# Design review: a nanobody against a WXG100 family protein

The starting design is a 125-residue nanobody (VHH) with no reliably predicted position on its target, a WXG100 family type VII secretion target from Planctomycetota. Nothing here has been assayed: all structures and effects on binding are computed.

Target sequence, possibly one domain of the protein: MAFNLGRVTDCENRLQRDFVEFARLWSDVRETWQDERRAKFEQENLTSLGPSLNRFSAALRDFSDAVRKAERALDDEMTGNKSD

Starting nanobody: QVQLVESGGGVVQTGDSLMLSCTVSGHTSSIDAMGWFRQTPRKQREFVAAINVPIDFLIYGNSVKGRFTVSRDNAKNMVYLRMNSLKPEDTAVYFCAVDVSGNFEAFFGGDADYWGQGTQVTVSS

Backbone model:
């Protein structure tokens, strides 16, 4: 039995791509929205979002790594038992 | 004028860890991204990792996800790259880069506003 880590990897890549696009769009917004309300919005809403998403992405990578280790160990057990 | 100085490069063994540092000196009004690229003789310069400063979001190249960690120290104007589980394929000159324009698409393509001189990392088998 093999897990489809390709879907998890695709999700991680899409998440990263979406945040890169968000960062670009936010940079455009910052060029035209330069008052105290924008700065407050950033401080209250966006400065915590990045770290939270970074932790989520790291957790997805940790999960993927754990699955790869488990699959490799199972493969080695099956292959090593049959090889000399 | 902004200057970037990398440190921490060297020769290590496969499986080792290494941490690179980059000090950003000089006067800048704002920094939008800080990050790392690497260059091998046979390939184009490759994006490694970066921080989008306004939202503190970390971005990694596919070849280093899960092994490398980028971070920064705002008080010291420094960016770091912690490299774990190093492989011979990680052998390269590593460059620190900074973007002050906000054009992240160009930055990821290797069009940064400021570059360091690079530090060599060599991973022996």
């Amino acid at each position: 039995m093999a897990f489809n880590l390709g879907r998890v990897t695709d999700c991680e890549n899409r998440l990263q791509r979406d945040f890169v696009e968000f960062a670009r769009l936010w940079s455009d917004v910052r060029e035209t929205w330069q008052d105290e309300r924008r700065a407050k919005f950033e401080q209250e809403n966006l400065t915590s979002l990045g770290p939270s998403l970074n932790r989520f992405s790291a957790a997805l990578r940790d999960f993927s790594d754990a699955v790869r280790k488990a699959e490799r160990a199972l493969d080695d057990e099956m292959t090593g038992n049959k090889s000399d | 004028q902004v200057q970037l100085v990398e440190s921490g490069g060297g020769v290590v063994q496969t499986g080792d860890s290494l941490m690179l540092s980059c000090t950003v000196s000089g006067h800048t009004s704002s920094i939008d991204a800080m990050g790392w690229f690497r260059q091998t003789p046979r390939k184009q310069r490759e994006f490694v990792a970066a921080i989008n400063v306004p939202i503190d979001f970390l971005i990694y190249g596919n070849s280093v996800k899960g092994r490398f960690t980028v971070s920064r120290d705002n008080a010291k104007n420094m960016v770091y790259l912690r490299m774990n589980s190093l492989k011979p394929e990680d052998t390269a000159v590593y460059f620190c880069a900074v973007d002050v324009s906000g054009n992240f698409e160009a930055f990821f393509g290797g069009d940064a506003d400021y570059w360091g001189q690079g530090t060599q990392v060599t991973v022996s088998s």

Numbering runs sequentially along each chain rather than by an antibody scheme. Every replacement is in the binder, and target residues are labeled as such. Each variant is built on and compared with the current lead, initially the starting design.

## L58F

L58, in CDR2, has no assignable partner. Modeled as phenylalanine, it appears to leave binding about the same. The larger hydrophobic side chain does not settle the binder's placement.

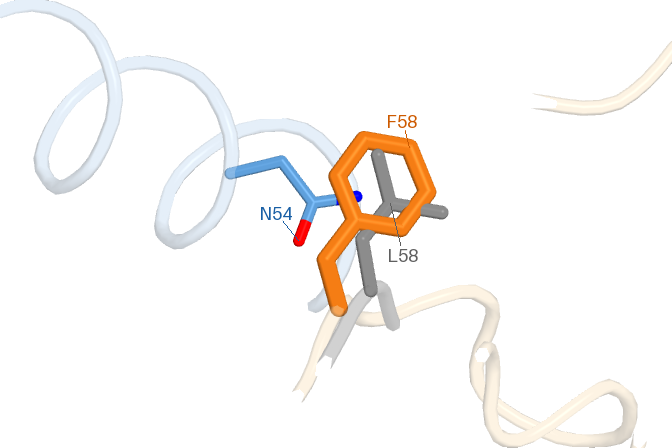
L58F beside target N54, with the old side chain gray, the new one orange and the target residue blue. Dashes in these pictures mark polar contacts in a single prediction; the text follows the consensus of the predictions, so the two can differ.

## G102S

G102, in CDR3, also lacks defined contacts. With serine in place, the binder is predicted to roughly match the current lead. Adding a small polar group leaves its position uncertain.

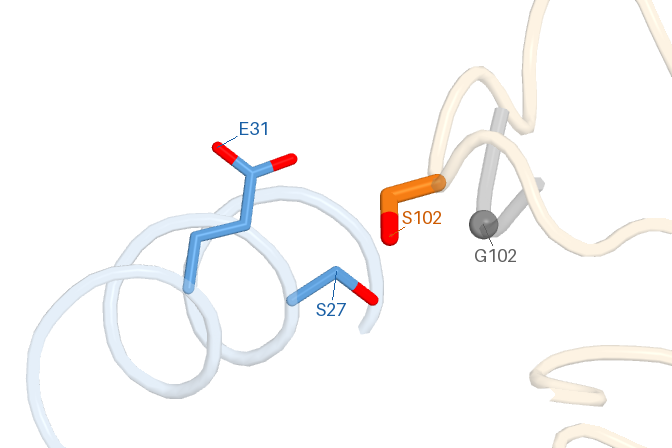
G102S with target S27 and E31.

## L58K

This replacement puts a positive charge at the unplaced CDR2 leucine. The variant shows essentially unchanged predicted binding. Lysine defines an interface no better than phenylalanine does.

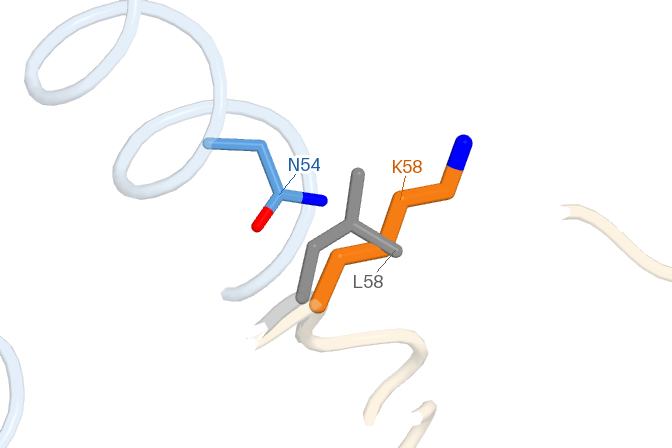
L58K with target N54.

## N52R

N52 is a small polar CDR2 residue without established contacts. Putting arginine there should make binding weaker. Its length or charge may be unwelcome, but there is no dependable structure to explain the loss.

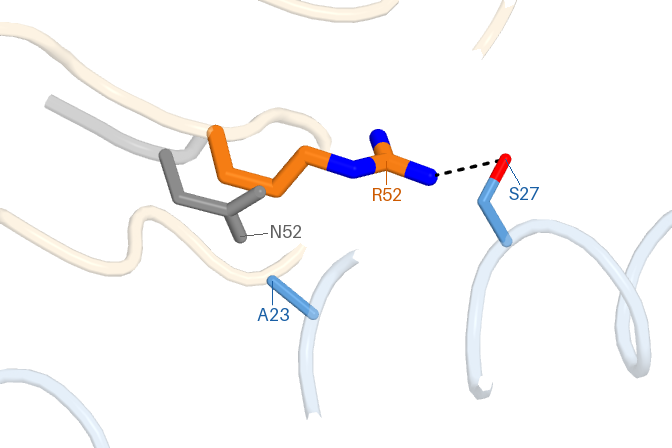
N52R with target A23 and S27.

## I59L

This replacement moves a side-chain branch at I59, another CDR2 residue with no known partner. If it goes ahead, the current lead is expected to be about matched. The binding geometry remains unresolved.

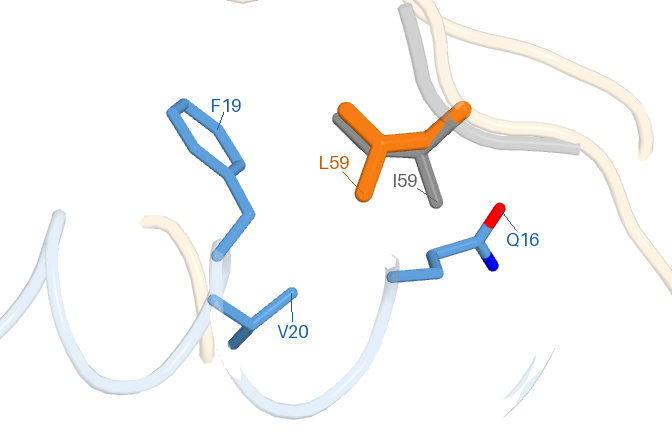
I59L with target Q16, F19 and V20.

## N52I

N52, still without defined contacts, becomes a branched hydrophobic residue. Benchmarked against the current lead, the variant ranks far higher for predicted binding and is carried forward.

The binder now has a defined position on the target's helices, although I52 only grazes target A23. So light a contact hardly explains the gain. Isoleucine may help shape CDR2, or spare the cost of burying a polar amide against a nonpolar surface.

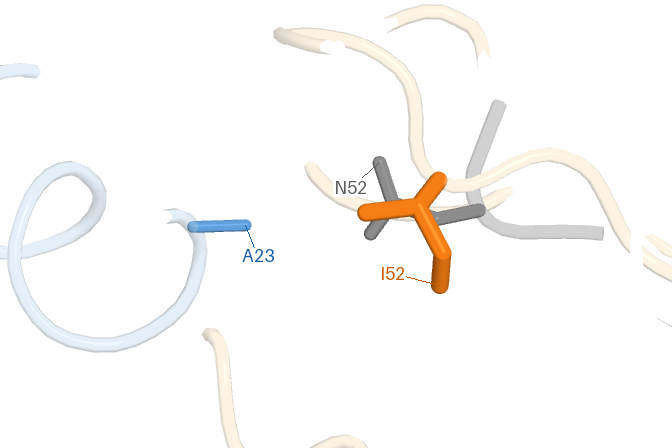
N52I with target A23.

## D32K, I55V, D56G and S101G

In CDR1, D32 forms a hydrogen bond with target S27 and a salt bridge with target R30. In CDR2, I55 lies against target F19, F22, A23 and L49 and shares a backbone hydrogen bond with target G50, while D56 rests on target T47. The backbone of S101, in CDR3, bonds to target S27. Modeled together, the four replacements appear to impair binding.

K32 keeps the bond to target S27 but pairs with target E31. V55 retains only target F22, the G56 backbone bonds to target N54, and G101 has no lasting contact. Elsewhere, I59 gains target Q16, but I31 loses its backbone bond to target R30 and F57 leaves target N54. Reduced packing and lost bonds plausibly contribute, though no replacement can be singled out.

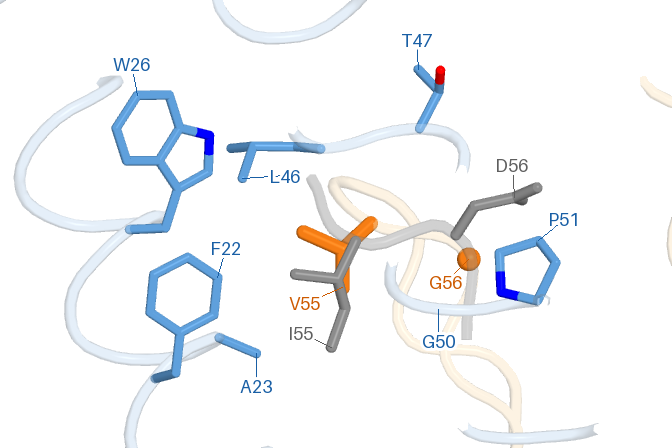
I55V and D56G with target residues including F22, A23, T47 and G50.

## D56Y

D56, resting on target T47, becomes aromatic. With tyrosine in place, the binder appears in the model to be about level with the current lead. Y56 lies against target P51 instead, perhaps trading one contact for another of similar value, and is not kept.

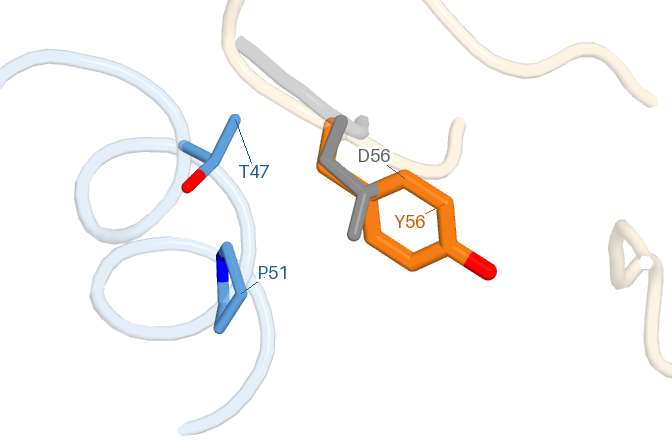
D56Y with target T47 and P51.

## G102D

G102 now skims target R24 and S27. The aspartate variant shows far poorer predicted binding, and the binder can no longer be placed reliably. A carboxylate may be repelled by nearby target D28 and E31, or crowd the helix. Serine's earlier neutrality says little about space here, since that binder had no settled position.

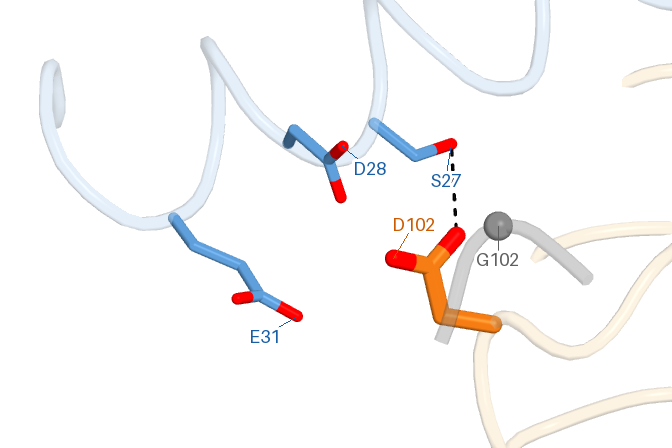
G102D with target S27, D28 and E31.

## S30E, I52L, L58F and F104K

S30, in CDR1, hydrogen-bonds to target R38. I52 and L58 brush target A23 and N54 respectively, and F104, in CDR3, covers target V20, A23 and R24. Adding these replacements is predicted to make binding much weaker.

E30 has no stable partner. L52 meets target V20 and A23, and F58 rests on target N54 with a backbone bond to it. K104 keeps target R24 and bonds to target S27. I59 gains target Q16, while I31 and P54 lose target R30 and F57 loses target G50. Exchanging the F104 ring for a charge beside a nonpolar patch is a plausible cost, but it is not isolated here.

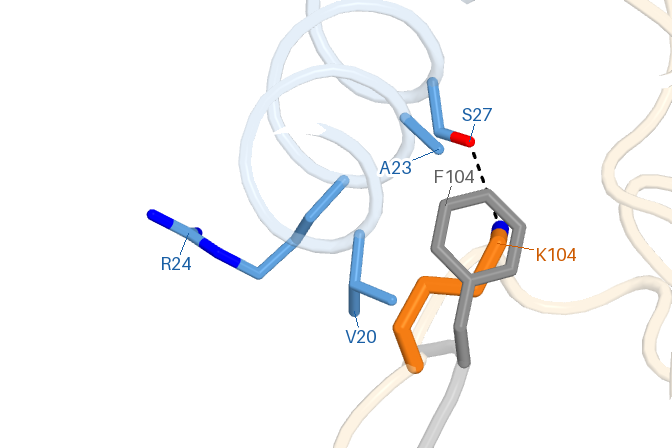
F104K with target V20, A23, R24 and S27.

## F57Y

F57, in CDR2, nestles among target Q16, G50, L53 and N54. If tyrosine goes in, the current lead is expected to be outperformed. Y57 preserves that packing and adds a hydrogen bond to target Q16, so the hydroxyl probably supplies a polar partner without displacing the ring. This variant becomes the current lead.

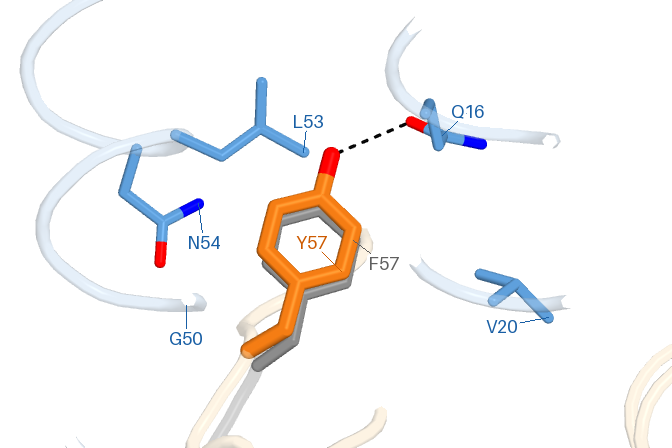
F57Y with target Q16, V20, G50, L53 and N54.

## D32K, I52N, D56G and Y57F

D32 pairs with target R30, I52 grazes target A23, D56 rests on target T47, and Y57 combines its packing with the bond to target Q16. Against the current lead, this variant ranks far lower for predicted binding and loses its defined placement. Undoing both adopted replacements could be enough to explain that, so the effects of D32K and D56G remain unclear.

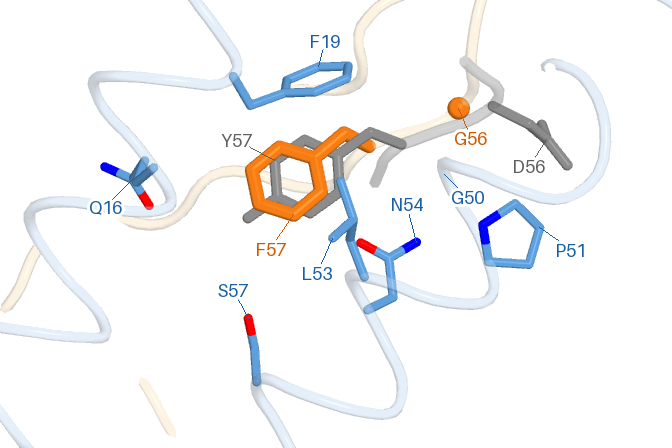
Y57F and D56G with target residues including Q16, G50, L53 and N54.

## P54Q

P54, in CDR2, sits against target W26 and R30. Modeled as glutamine, it appears to weaken binding. Q54 makes only glancing contact with target A23, W26, S27 and R30. Although D56 gains a backbone bond to target N54, both I31 and D32 lose their bonds to target R30, and I55 leaves target F19. A flexible polar chain seems to seat less well here than a nonpolar ring.

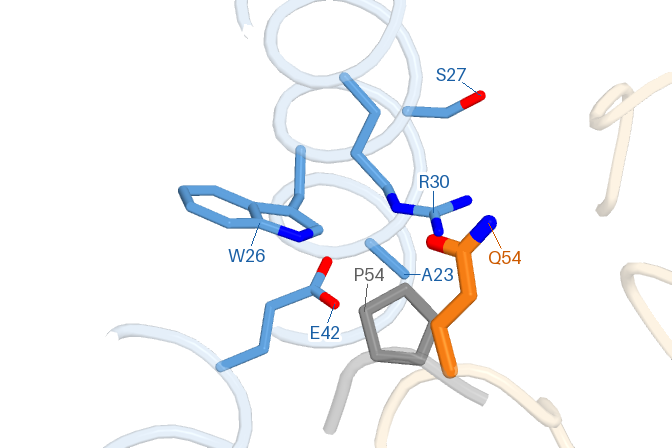
P54Q with target A23, W26, S27, R30 and E42.

## M34I, P54F, I55V and D56N

M34, in CDR1, has no persistent target contact. P54 touches target W26 and R30, and D56 touches target T47. I55 meets target F19, F22 and L49 and bonds to the backbone of target G50. With all four replacements in place, the binder is predicted to outbind the current lead, and all are carried forward.

F54 spreads over target A23, W26, S27 and R30. V55 keeps target F19 and the backbone bond, N56 bonds to the backbone of target T47 and touches target P51, and I34 still has no partner. I52 settles onto target A23 and Y57 gains target F19, while I31 loses its bond to target R30. The broad aromatic face of F54 may help, but the gain belongs to the set.

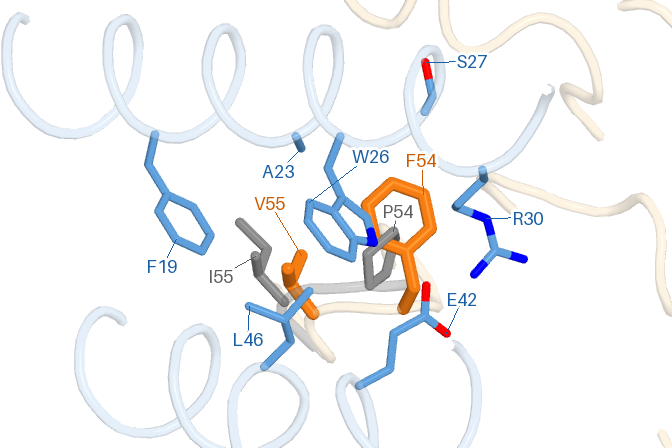
I55V and P54F with target residues including F19, A23, W26 and R30.

## D111E

D111, in CDR3, has no regular contact with the target. The glutamate variant shows about the same computed binding and is not adopted. E111 finds no partner either, which probably explains the indifference, although N56 exchanges its hydrogen bond to target T47 for packing.

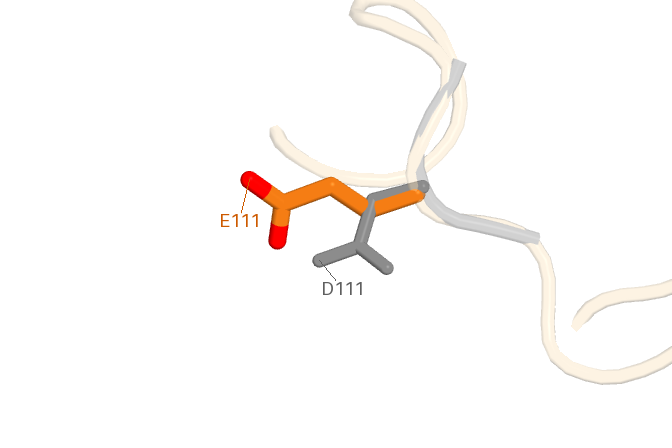
D111E, with no target residue close enough to draw.

## N56D, Y57W, I59S and S101G

N56 engages target T47 and P51, while Y57 bonds to target Q16 and also lies against target F19, G50, L53 and N54. I59 and S101 lightly touch target Q16 and S27 respectively. These replacements together should, by prediction, make binding far weaker.

D56 merely rests on target T47. W57 keeps most of the packing, reaches target V20 and hydrogen-bonds to target N54 instead of target Q16. S59 disengages, and G101 skims target S27 and E31. D32 gains a bond to target S27 and F54 reaches target E42, but L58 loses its packing with target N54. The altered CDR2 hydrogen bonds may matter, though the contacts do not clearly explain so large a drop.

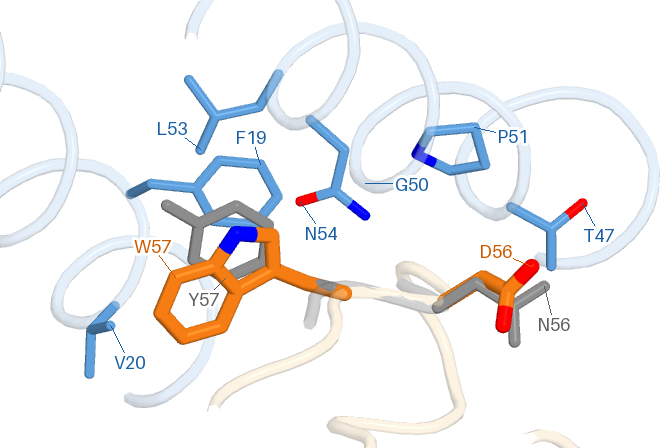
Y57W and N56D with target residues including F19, V20, T47 and N54.

## F104R

F104 covers target V20, A23 and R24. If arginine replaces it, the current lead is expected to remain the better binder by far. The variant has no dependable placement. The likely cause is the loss of a ring from a nonpolar patch, perhaps compounded by repulsion from target R24. This agrees with the earlier variant containing F104K.

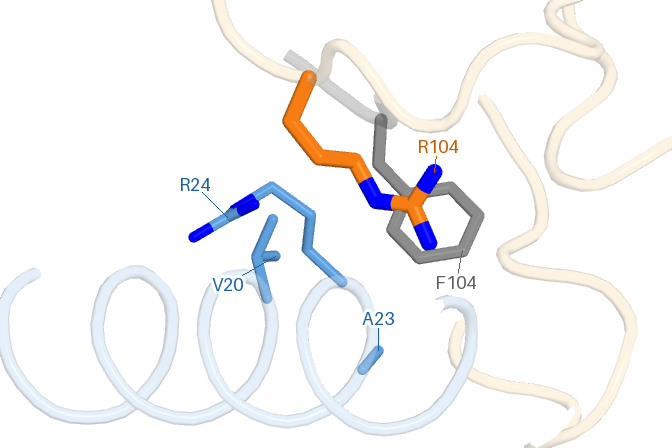
F104R with target V20, A23 and R24.

## F54I

F54 spans target A23, W26, S27 and R30. Benchmarked against the current lead, the isoleucine variant ranks lower for predicted binding. I54 holds only target W26 and R30, as proline did, and I52 shifts from target A23 to target V20. Hydrophobicity alone seems insufficient, with the breadth of the aromatic ring also counting.

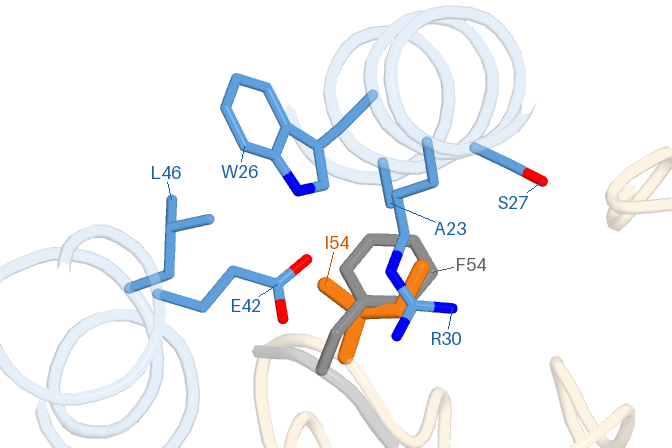
F54I with target residues including A23, W26, S27 and R30.

## I52M

I52 rests against target A23. Modeled as the longer, unbranched methionine, it appears to impair binding. M52 contacts target V20 instead. Taken with the asparagine and arginine results, this suggests a preference for a compact, branched nonpolar side chain.

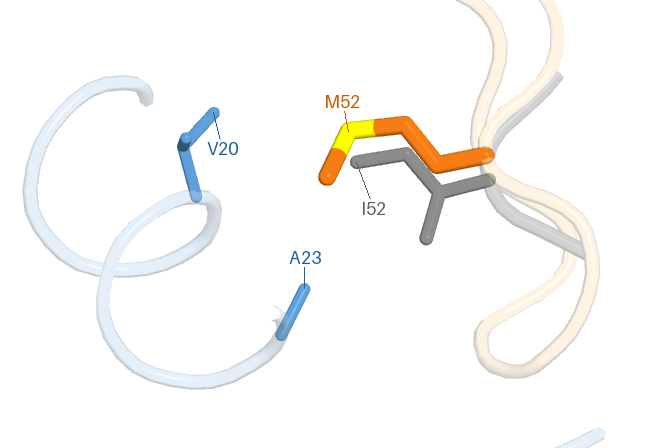
I52M with target V20 and A23.

## The resulting design: M34I, N52I, P54F, I55V, D56N and F57Y

The best design overall combines these six replacements. It is predicted to bind far better than the start, with a confidently modeled interface.

Final nanobody: QVQLVESGGGVVQTGDSLMLSCTVSGHTSSIDAIGWFRQTPRKQREFVAAIIVFVNYLIYGNSVKGRFTVSRDNAKNMVYLRMNSLKPEDTAVYFCAVDVSGNFEAFFGGDADYWGQGTQVTVSS

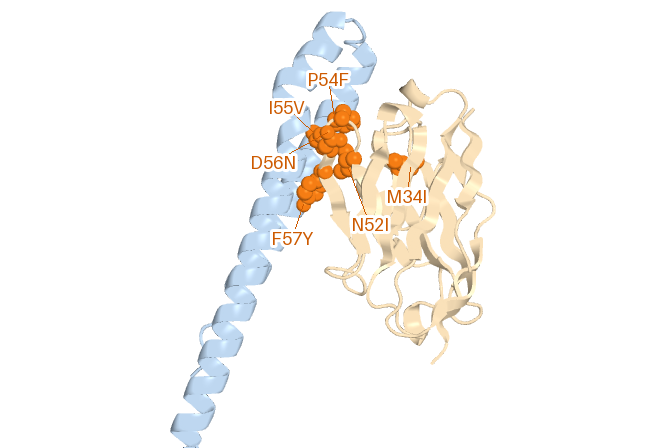
The whole final complex, with the target pale blue, the binder pale orange and side chains that differ from the start as orange spheres.

## What this target wants from a binder

The predictions favor a largely hydrophobic CDR2 laid against the target's helices. Position 52 does best with isoleucine against target A23, and position 54 with a broad aromatic ring across target A23, W26, S27 and R30. Position 57 favors tyrosine, which packs among target F19, G50, L53 and N54 while hydrogen-bonding to target Q16. In CDR3, phenylalanine is favored at 104, over target V20, A23 and R24, and F108 adds packing on target V20.

Polar contacts surround this core, though their individual worth is not established. D32 forms a salt bridge with target R30, V55 and N56 bond to the backbone at target G50 and T47 respectively, and the L58 backbone bonds to target N54. Framework K65 lies near the like-charged target R61, a possible liability that remains untested.

The predictions disfavor a positive charge at binder position 104, aspartate in place of G102, polar or long side chains at 52, and glutamine or isoleucine at 54. Positions 56 and 111 appear more tolerant. Extra contacts at the edges should be weighed cautiously, since several variants gain them while disturbing the core and are still predicted to bind less well.